Tuning a nanobody against a Corynebacterium thioredoxin family protein

The target, a Corynebacterium thioredoxin family protein or one domain of it: MKQVELMVRATCGSCERVAAQIAPVVEQCGAQLTLVDVDASPSLNAEFGDRVPVVVIDGEEFACWEVDNADLAEALSE

The starting nanobody: QVQLQQSGGGLVQAGGSLRLSCAASGRTFSNKAMGWFRQAPGKEREFVGGISSRGGRTTYADSVRGRFTISRDDAKATVYLQMNSLKPEDTAVYYCATPTGSYYSGRSPVKVIWGQGTQVTVSS

Backbone model:
Amino acid sequence: MKQVELMVRATCGSCERVAAQIAPVVEQCGAQLTLVDVDASPSLNAEFGDRVPVVVIDGEEFACWEVDNADLAEALSE
Amino acid sequence: QVQLQQSGGGLVQAGGSLRLSCAASGRTFSNKAMGWFRQAPGKEREFVGGISSRGGRTTYADSVRGRFTISRDDAKATVYLQMNSLKPEDTAVYYCATPTGSYYSGRSPVKVIWGQGTQVTVSS
Repeated sequence: MKQVELMVRATCGSCERVAAQIAPVVEQCGAQLTLVDVDASPSLNAEFGDRVPVVVIDGEEFACWEVDNADLAEALSE
Repeated sequence: QVQLQQSGGGLVQAGGSLRLSCAASGRTFSNKAMGWFRQAPGKEREFVGGISSRGGRTTYADSVRGRFTISRDDAKATVYLQMNSLKPEDTAVYYCATPTGSYYSGRSPVKVIWGQGTQVTVSS
């Protein structure tokens, strides 16, 4: 089962919109989606804080800012 | 637990307009990001557009950009999909959906809450 992490911040309005966009695809593909608050960790904030939202699949960055649902579904089917 | 109650929809001639509503009920549930999806018979469910929890920032699928508008009324805990210049290919069951989870609690698993679906039929 693939693990999808969405790197987010509480102050990021587009993060919530992207979560609403991708969550159904992640669910439909049998993967698990987790929101990861980058402000809870100095190292995550340093790596992702200026680039949220960031989609990470099984530890590898897949996309940032905007995501194509068809591309995401294809990646989760591999 | 949040429930999403959809309303609106129906039959309309090509070129016409409809407005769909998606209201959160059961528990007080305001300021959530919301996505609109649609599924035509025999096709995969596809993303139509979404709106952020704050500021009302929106995004749209290319097939509806310029014709559909998403807005929200936070006092009523309701999100709207205004559909203009409707085409027969817009015929589908339309769903609203919202993810669960917290954006400030470290790690938060996400589940999807779906509305019940609303039929839109566009005749030529």

The site spans a target helix bearing Glu16, Arg17, Ala20 and Pro24, and a neighboring strand running from Leu33 to Asp37. The nanobody meets the helix with its CDR loops and framework, while CDR3 pairs with the strand through backbone hydrogen bonds. Numbering is sequential along each chain, and all mutations are in the nanobody. Every structure and binding effect here is computed, not measured.

1. Serine in place of Arg57, with isoleucine in place of Val112, makes a far poorer predicted binder. Arg57 in CDR2 only grazes the target's Arg17, while Val112 in CDR3 rests on its Ala23, Pro24 and Glu27. The variant cannot be placed reliably on the target, so the cause is unclear, and the starting design stays.

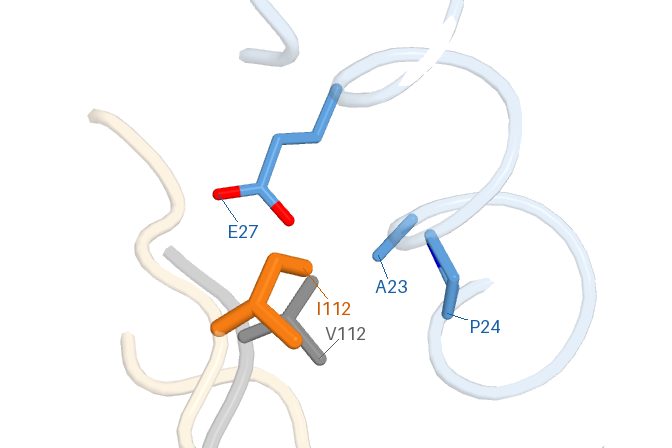
Isoleucine in place of Val112 near target Ala23, Pro24 and Glu27, with the old side chain gray, the new one orange and target residues blue. These views use one predicted model apiece and draw its polar contacts as dashes; some don't hold up in repeat predictions, and the text doesn't count them.

2. Tyrosine in place of Ala33 and histidine in place of Ser53 are predicted to be strongly deleterious. Both original residues meet the target's Glu16, Ala33 by packing and Ser53 by a hydrogen bond. No dependable pose emerges, perhaps because the rings crowd the helix, and the pair is dropped.

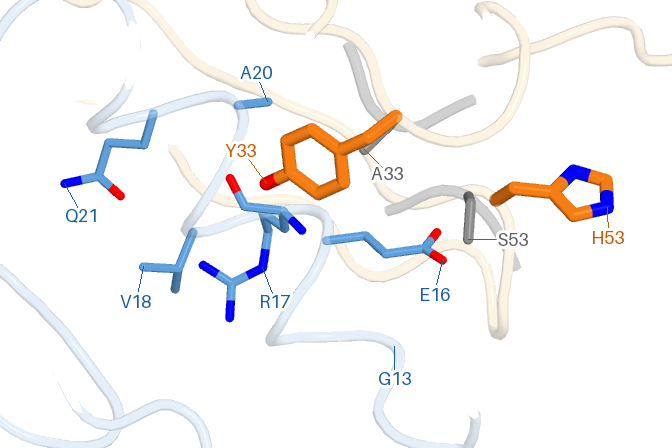
Tyrosine in place of Ala33 and histidine in place of Ser53, overlaid on the earlier pose near target Glu16, Arg17 and Ala20.

3. With serine in place of Arg57 and valine in place of Pro99, computed binding goes up. Ser57 hydrogen-bonds to the target's Arg17, and losing a positive charge there may relieve repulsion. Val99 covers target Ala19 and Ala20 as proline did. Neither mutation can claim sole credit, and both carry forward.

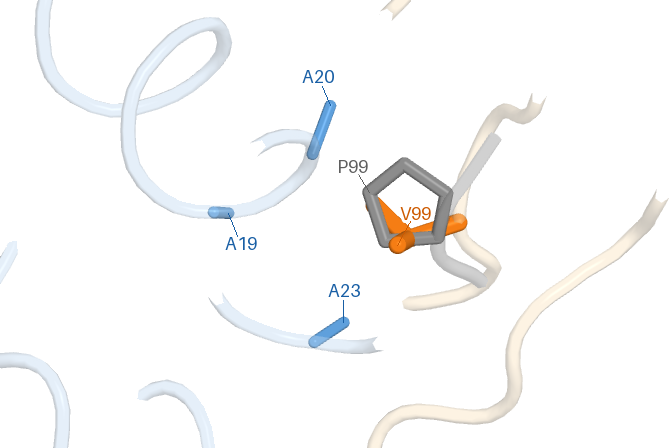
Valine in place of Pro99 beside target Ala19, Ala20 and Ala23.

4. Tyrosine in place of Lys32 is predicted to boost binding greatly, and it is kept. Neither side chain at this CDR1 position touches the target consistently, so contacts do not explain the gain. The ring might help shape the loop.

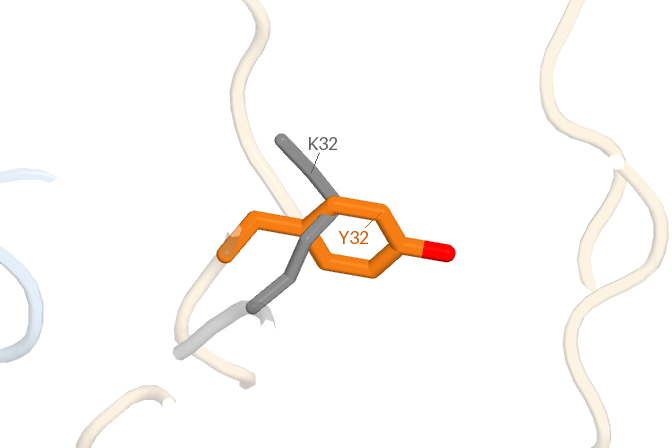
Tyrosine in place of Lys32, with no target residue near enough to draw.

5. For isoleucine in place of Val112 on its own, the predicted effect is strongly negative. The slightly longer side chain meets the same target residues, Ala23, Pro24 and Glu27, leaving no visible reason for the loss. Valine stays.

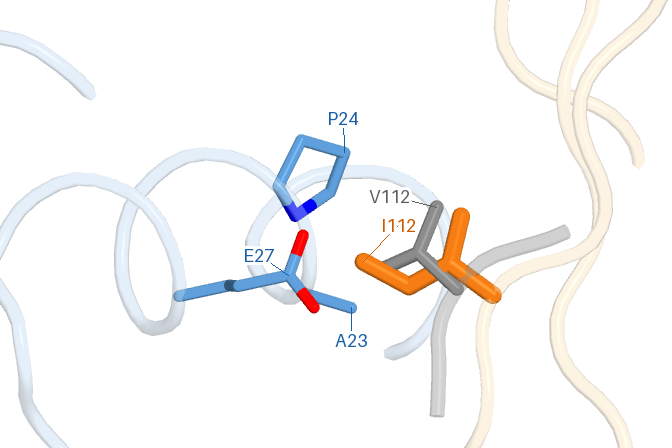
Isoleucine in place of Val112 against target Ala23, Pro24 and Glu27.

6. Serine in place of Asn31, together with isoleucine in place of Val112, sends computed binding sharply down. Position 31 has no lasting target contact either way, and Ile112 keeps valine's neighbors. The isoleucine alone could account for the drop, and neither mutation is retained.

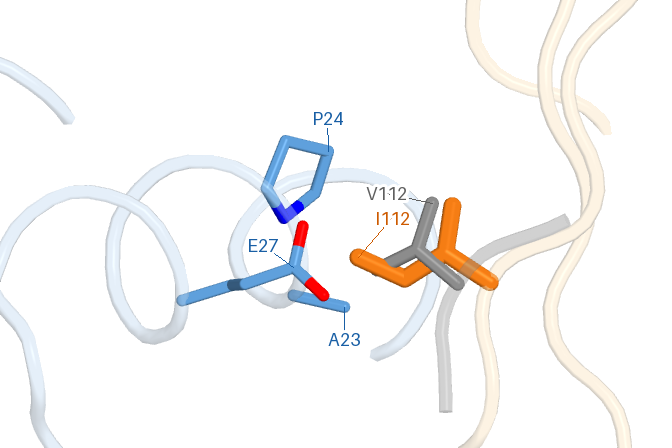
Isoleucine in place of Val112 next to target Ala23, Pro24 and Glu27.

7. Leucine in place of Gly101 gives a better predicted binder and joins the best design so far. Glycine scarcely reaches the target's Leu35, whereas leucine lies against both Leu35 and Glu16, linking strand and helix. This hydrophobic filling seems to outweigh losing the Ser53 hydrogen bond to target Glu16 and the Tyr103 contact with target Val8.

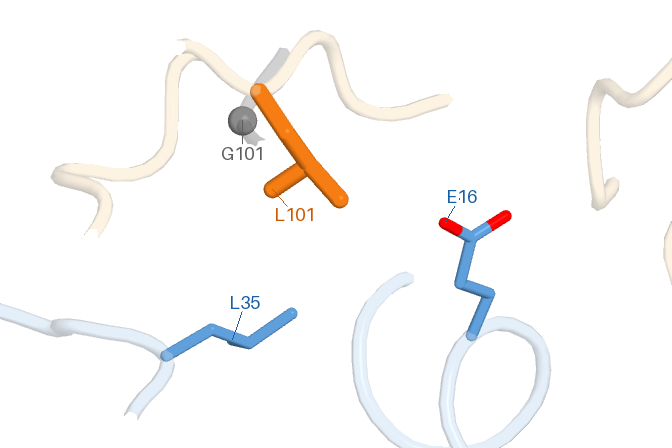
Leucine in place of Gly101 with target Glu16 and Leu35.

8. Tryptophan in place of Ala33 is predicted to diminish binding severely. Alanine nestles against target Glu16 and Arg17, but tryptophan meets Ala20 instead. Although Ser53 regains its hydrogen bond, Ser57 loses its own, and Phe37 and Val99 part from target Gln21 and Ala19, respectively. The space appears too tight for a large ring, so alanine remains.

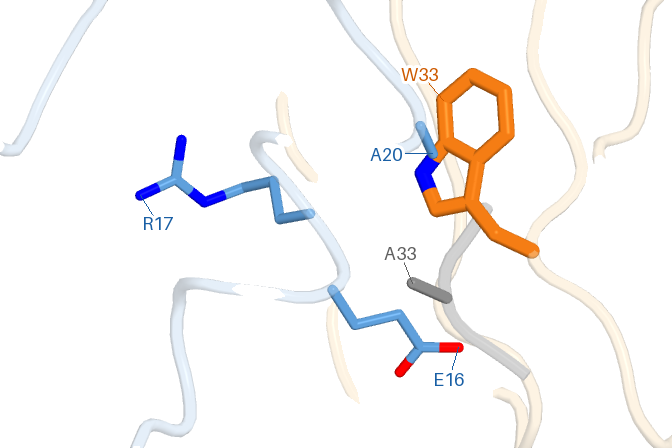
Tryptophan in place of Ala33 near target Glu16, Arg17 and Ala20.

9. Asparagine in place of Ser53, with tryptophan in place of Arg107, yields a much poorer predicted binder and is discarded. Asn53, like serine, only brushes the helix. Trp107 preserves arginine's contact with target Thr34 and Val36 but cannot form its salt bridge to Glu5, a plausible source of the loss.

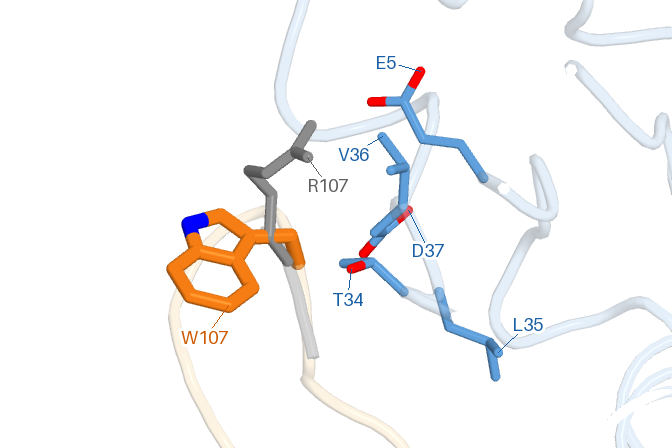
Tryptophan in place of Arg107 near target Glu5, Thr34 and Val36.

10. Proline in place of Ala33 and leucine in place of Arg107 have a large negative predicted effect. Pro33 keeps target Glu16 but trades Arg17 for Ala20. Leu107 loses the salt bridge and all steady contact, and the backbone bonds from Gly106 and Ser108 to the target strand disappear. New CDR2 contacts with the helix apparently cannot compensate, and both mutations are dropped.

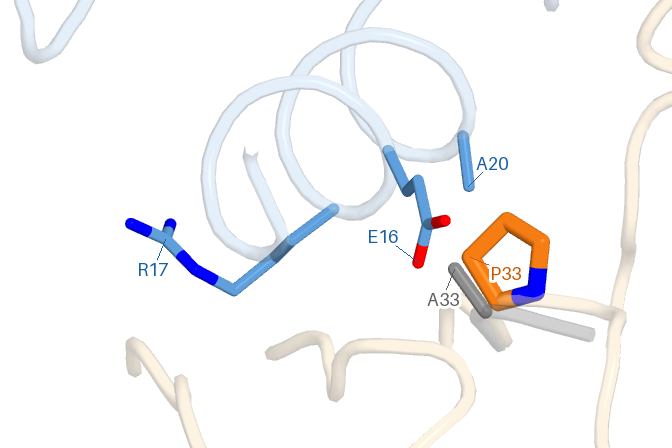
Proline in place of Ala33 beside target Glu16, Arg17 and Ala20.

11. Aspartate in place of Ser57, with isoleucine in place of Val112, is predicted to be beneficial, and both are kept. Asp57 turns the hydrogen bond with target Arg17 into a salt bridge. Ile112 reaches target Glu27, which valine no longer does here, and Arg54 regains a hydrogen bond to the target's Ala10 backbone. Given isoleucine's earlier showing, aspartate is the likelier cause, though it is not tested alone.

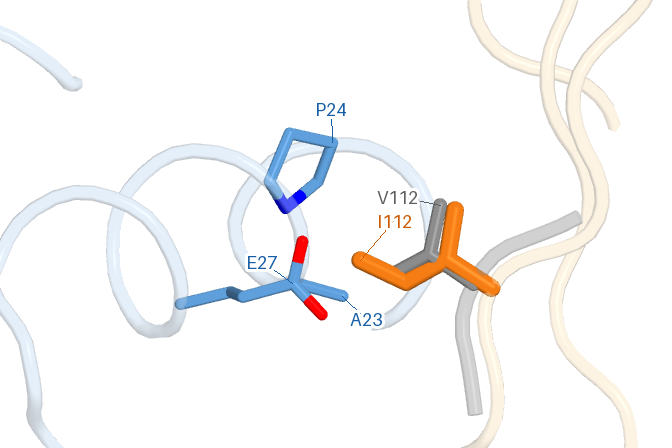
Isoleucine in place of Val112 alongside target Ala23, Pro24 and Glu27.

12. Computed binding falls steeply with asparagine in place of Asp57 and tryptophan in place of Ser108. Neutral Asn57 offers target Arg17 only a hydrogen bond. Trp108 keeps the backbone bond to target Leu35 and adds packing with Val8, Leu35 and Asp37, but Tyr103 loses Leu35. Lost charge or crowding could be responsible, and the pair is set aside.

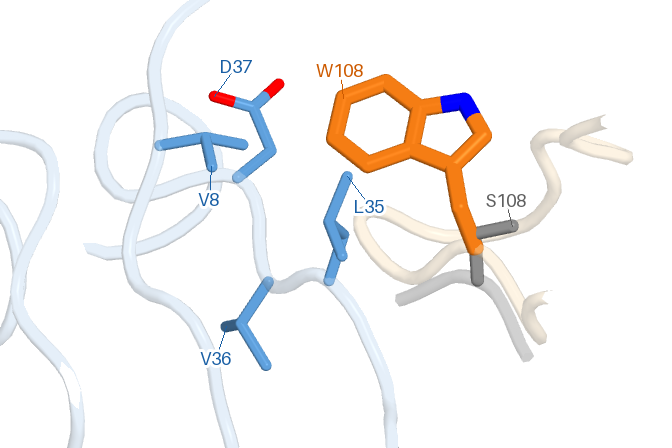
Tryptophan in place of Ser108 near target Val8, Leu35 and Asp37.

13. Valine in place of Asp57 and tyrosine in place of Ile112 are predicted to be highly deleterious, and neither stays. Valine cannot form the salt bridge with target Arg17, and tyrosine may be too bulky for isoleucine's spot by target Ala23 and Pro24. Without a trustworthy pose, both explanations are guesses.

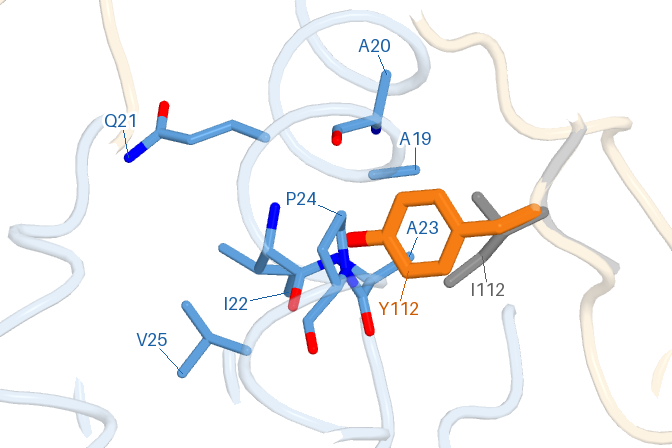
Tyrosine in place of Ile112, overlaid on the earlier pose near target Ala20, Ala23 and Pro24.

14. Glycine in place of Ala33, with phenylalanine in place of Tyr103, makes a poorer predicted binder. Phe103 still meets target Leu35 and adds Asp37, while Gly33 retains only a glancing touch on the helix. Alanine's methyl group may be missed, or tyrosine's hydroxyl, and both original residues remain.

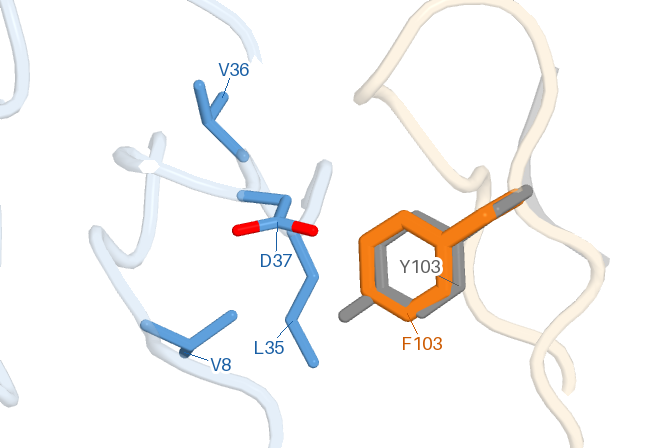
Phenylalanine in place of Tyr103 near target Val8, Leu35 and Asp37.

15. Histidine in place of Ser108 is predicted to diminish binding heavily and is not kept. The backbone bond to target Leu35 survives, and Val110 gains contacts with the strand, but Tyr103 again loses Leu35. As with tryptophan, a ring here may displace that tyrosine.

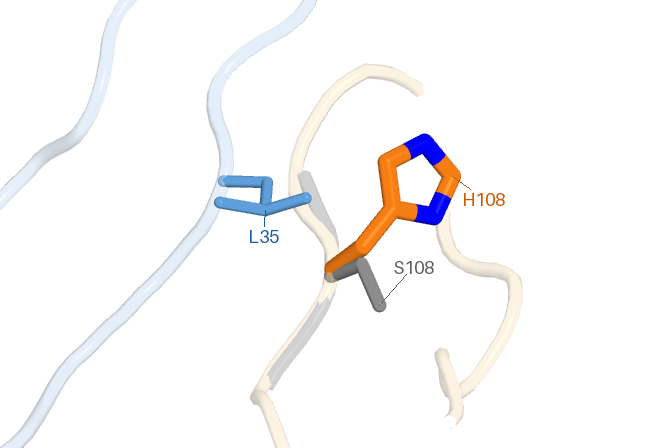
Histidine in place of Ser108 beside target Leu35.

16. For tryptophan in place of Ile51 and histidine in place of Gly106, the predicted effect is sharply negative. Trp51, like isoleucine, hardly reaches target Arg17. His106 keeps the backbone bond to target Asp37 and adds contact with Ala40. Tyr103 leaves target Leu35, but other contacts are gained, so the cause is uncertain. Both mutations are dropped.

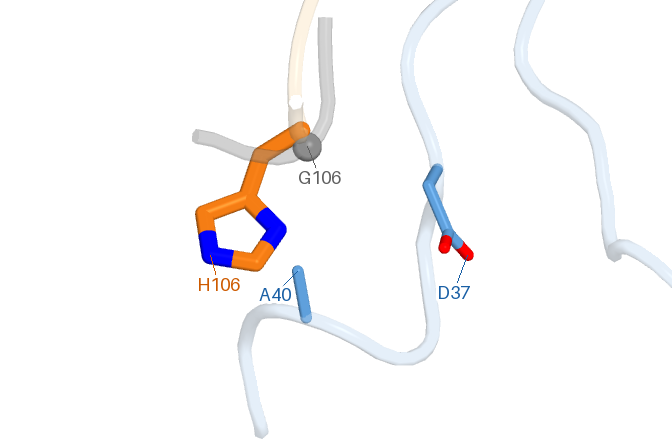
Histidine in place of Gly106 near target Asp37 and Ala40.

17. Isoleucine in place of Tyr103, with leucine in place of Val110, drives computed binding far down, and neither is adopted. Leu110 extends from target Leu33 to Leu35, but Ile103 makes no steady contact and Leu101 loses target Glu16. The aromatic ring may help hold this cluster together, though the two mutations cannot be separated.

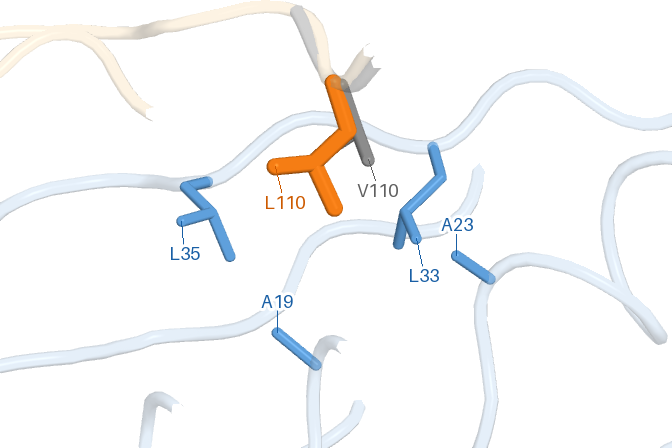
Leucine in place of Val110 near target Ala19, Ala23, Leu33 and Leu35.

The best design overall is variant 11, a far better predicted binder than the start, with a confidently modelled interface. It carries Tyr32, Asp57, Val99, Leu101 and Ile112.

Its sequence: QVQLQQSGGGLVQAGGSLRLSCAASGRTFSNYAMGWFRQAPGKEREFVGGISSRGGDTTYADSVRGRFTISRDDAKATVYLQMNSLKPEDTAVYYCATVTLSYYSGRSPVKIIWGQGTQVTVSS

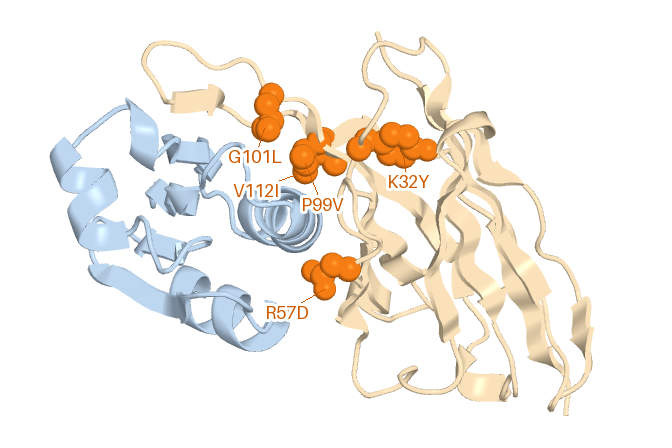
The final complex, with the target pale blue, the nanobody pale orange and side chains that differ from the start as orange spheres.

The predictions favor complementary charges on the nanobody: Asp57 facing the target's Arg17 and Arg107 facing its Glu5. They also favor hydrophobic cover, with Leu101 and Tyr103 over target Leu35, Val99 over Ala19 and Ala20, and the framework's Phe37, Phe47 and Trp114 around Gln21 and Pro24. Binder position 112 takes valine or isoleucine, though isoleucine fares well only alongside Asp57. Tyr32 brings a large predicted gain without steady target contact.

Small residues appear to suit the tight spots: alanine at binder position 33, and Gly106 and Ser108 where the backbone pairs with the target strand. The predictions argue against bulky rings at these positions, most directly at 33 and 108, and against giving up either salt bridge.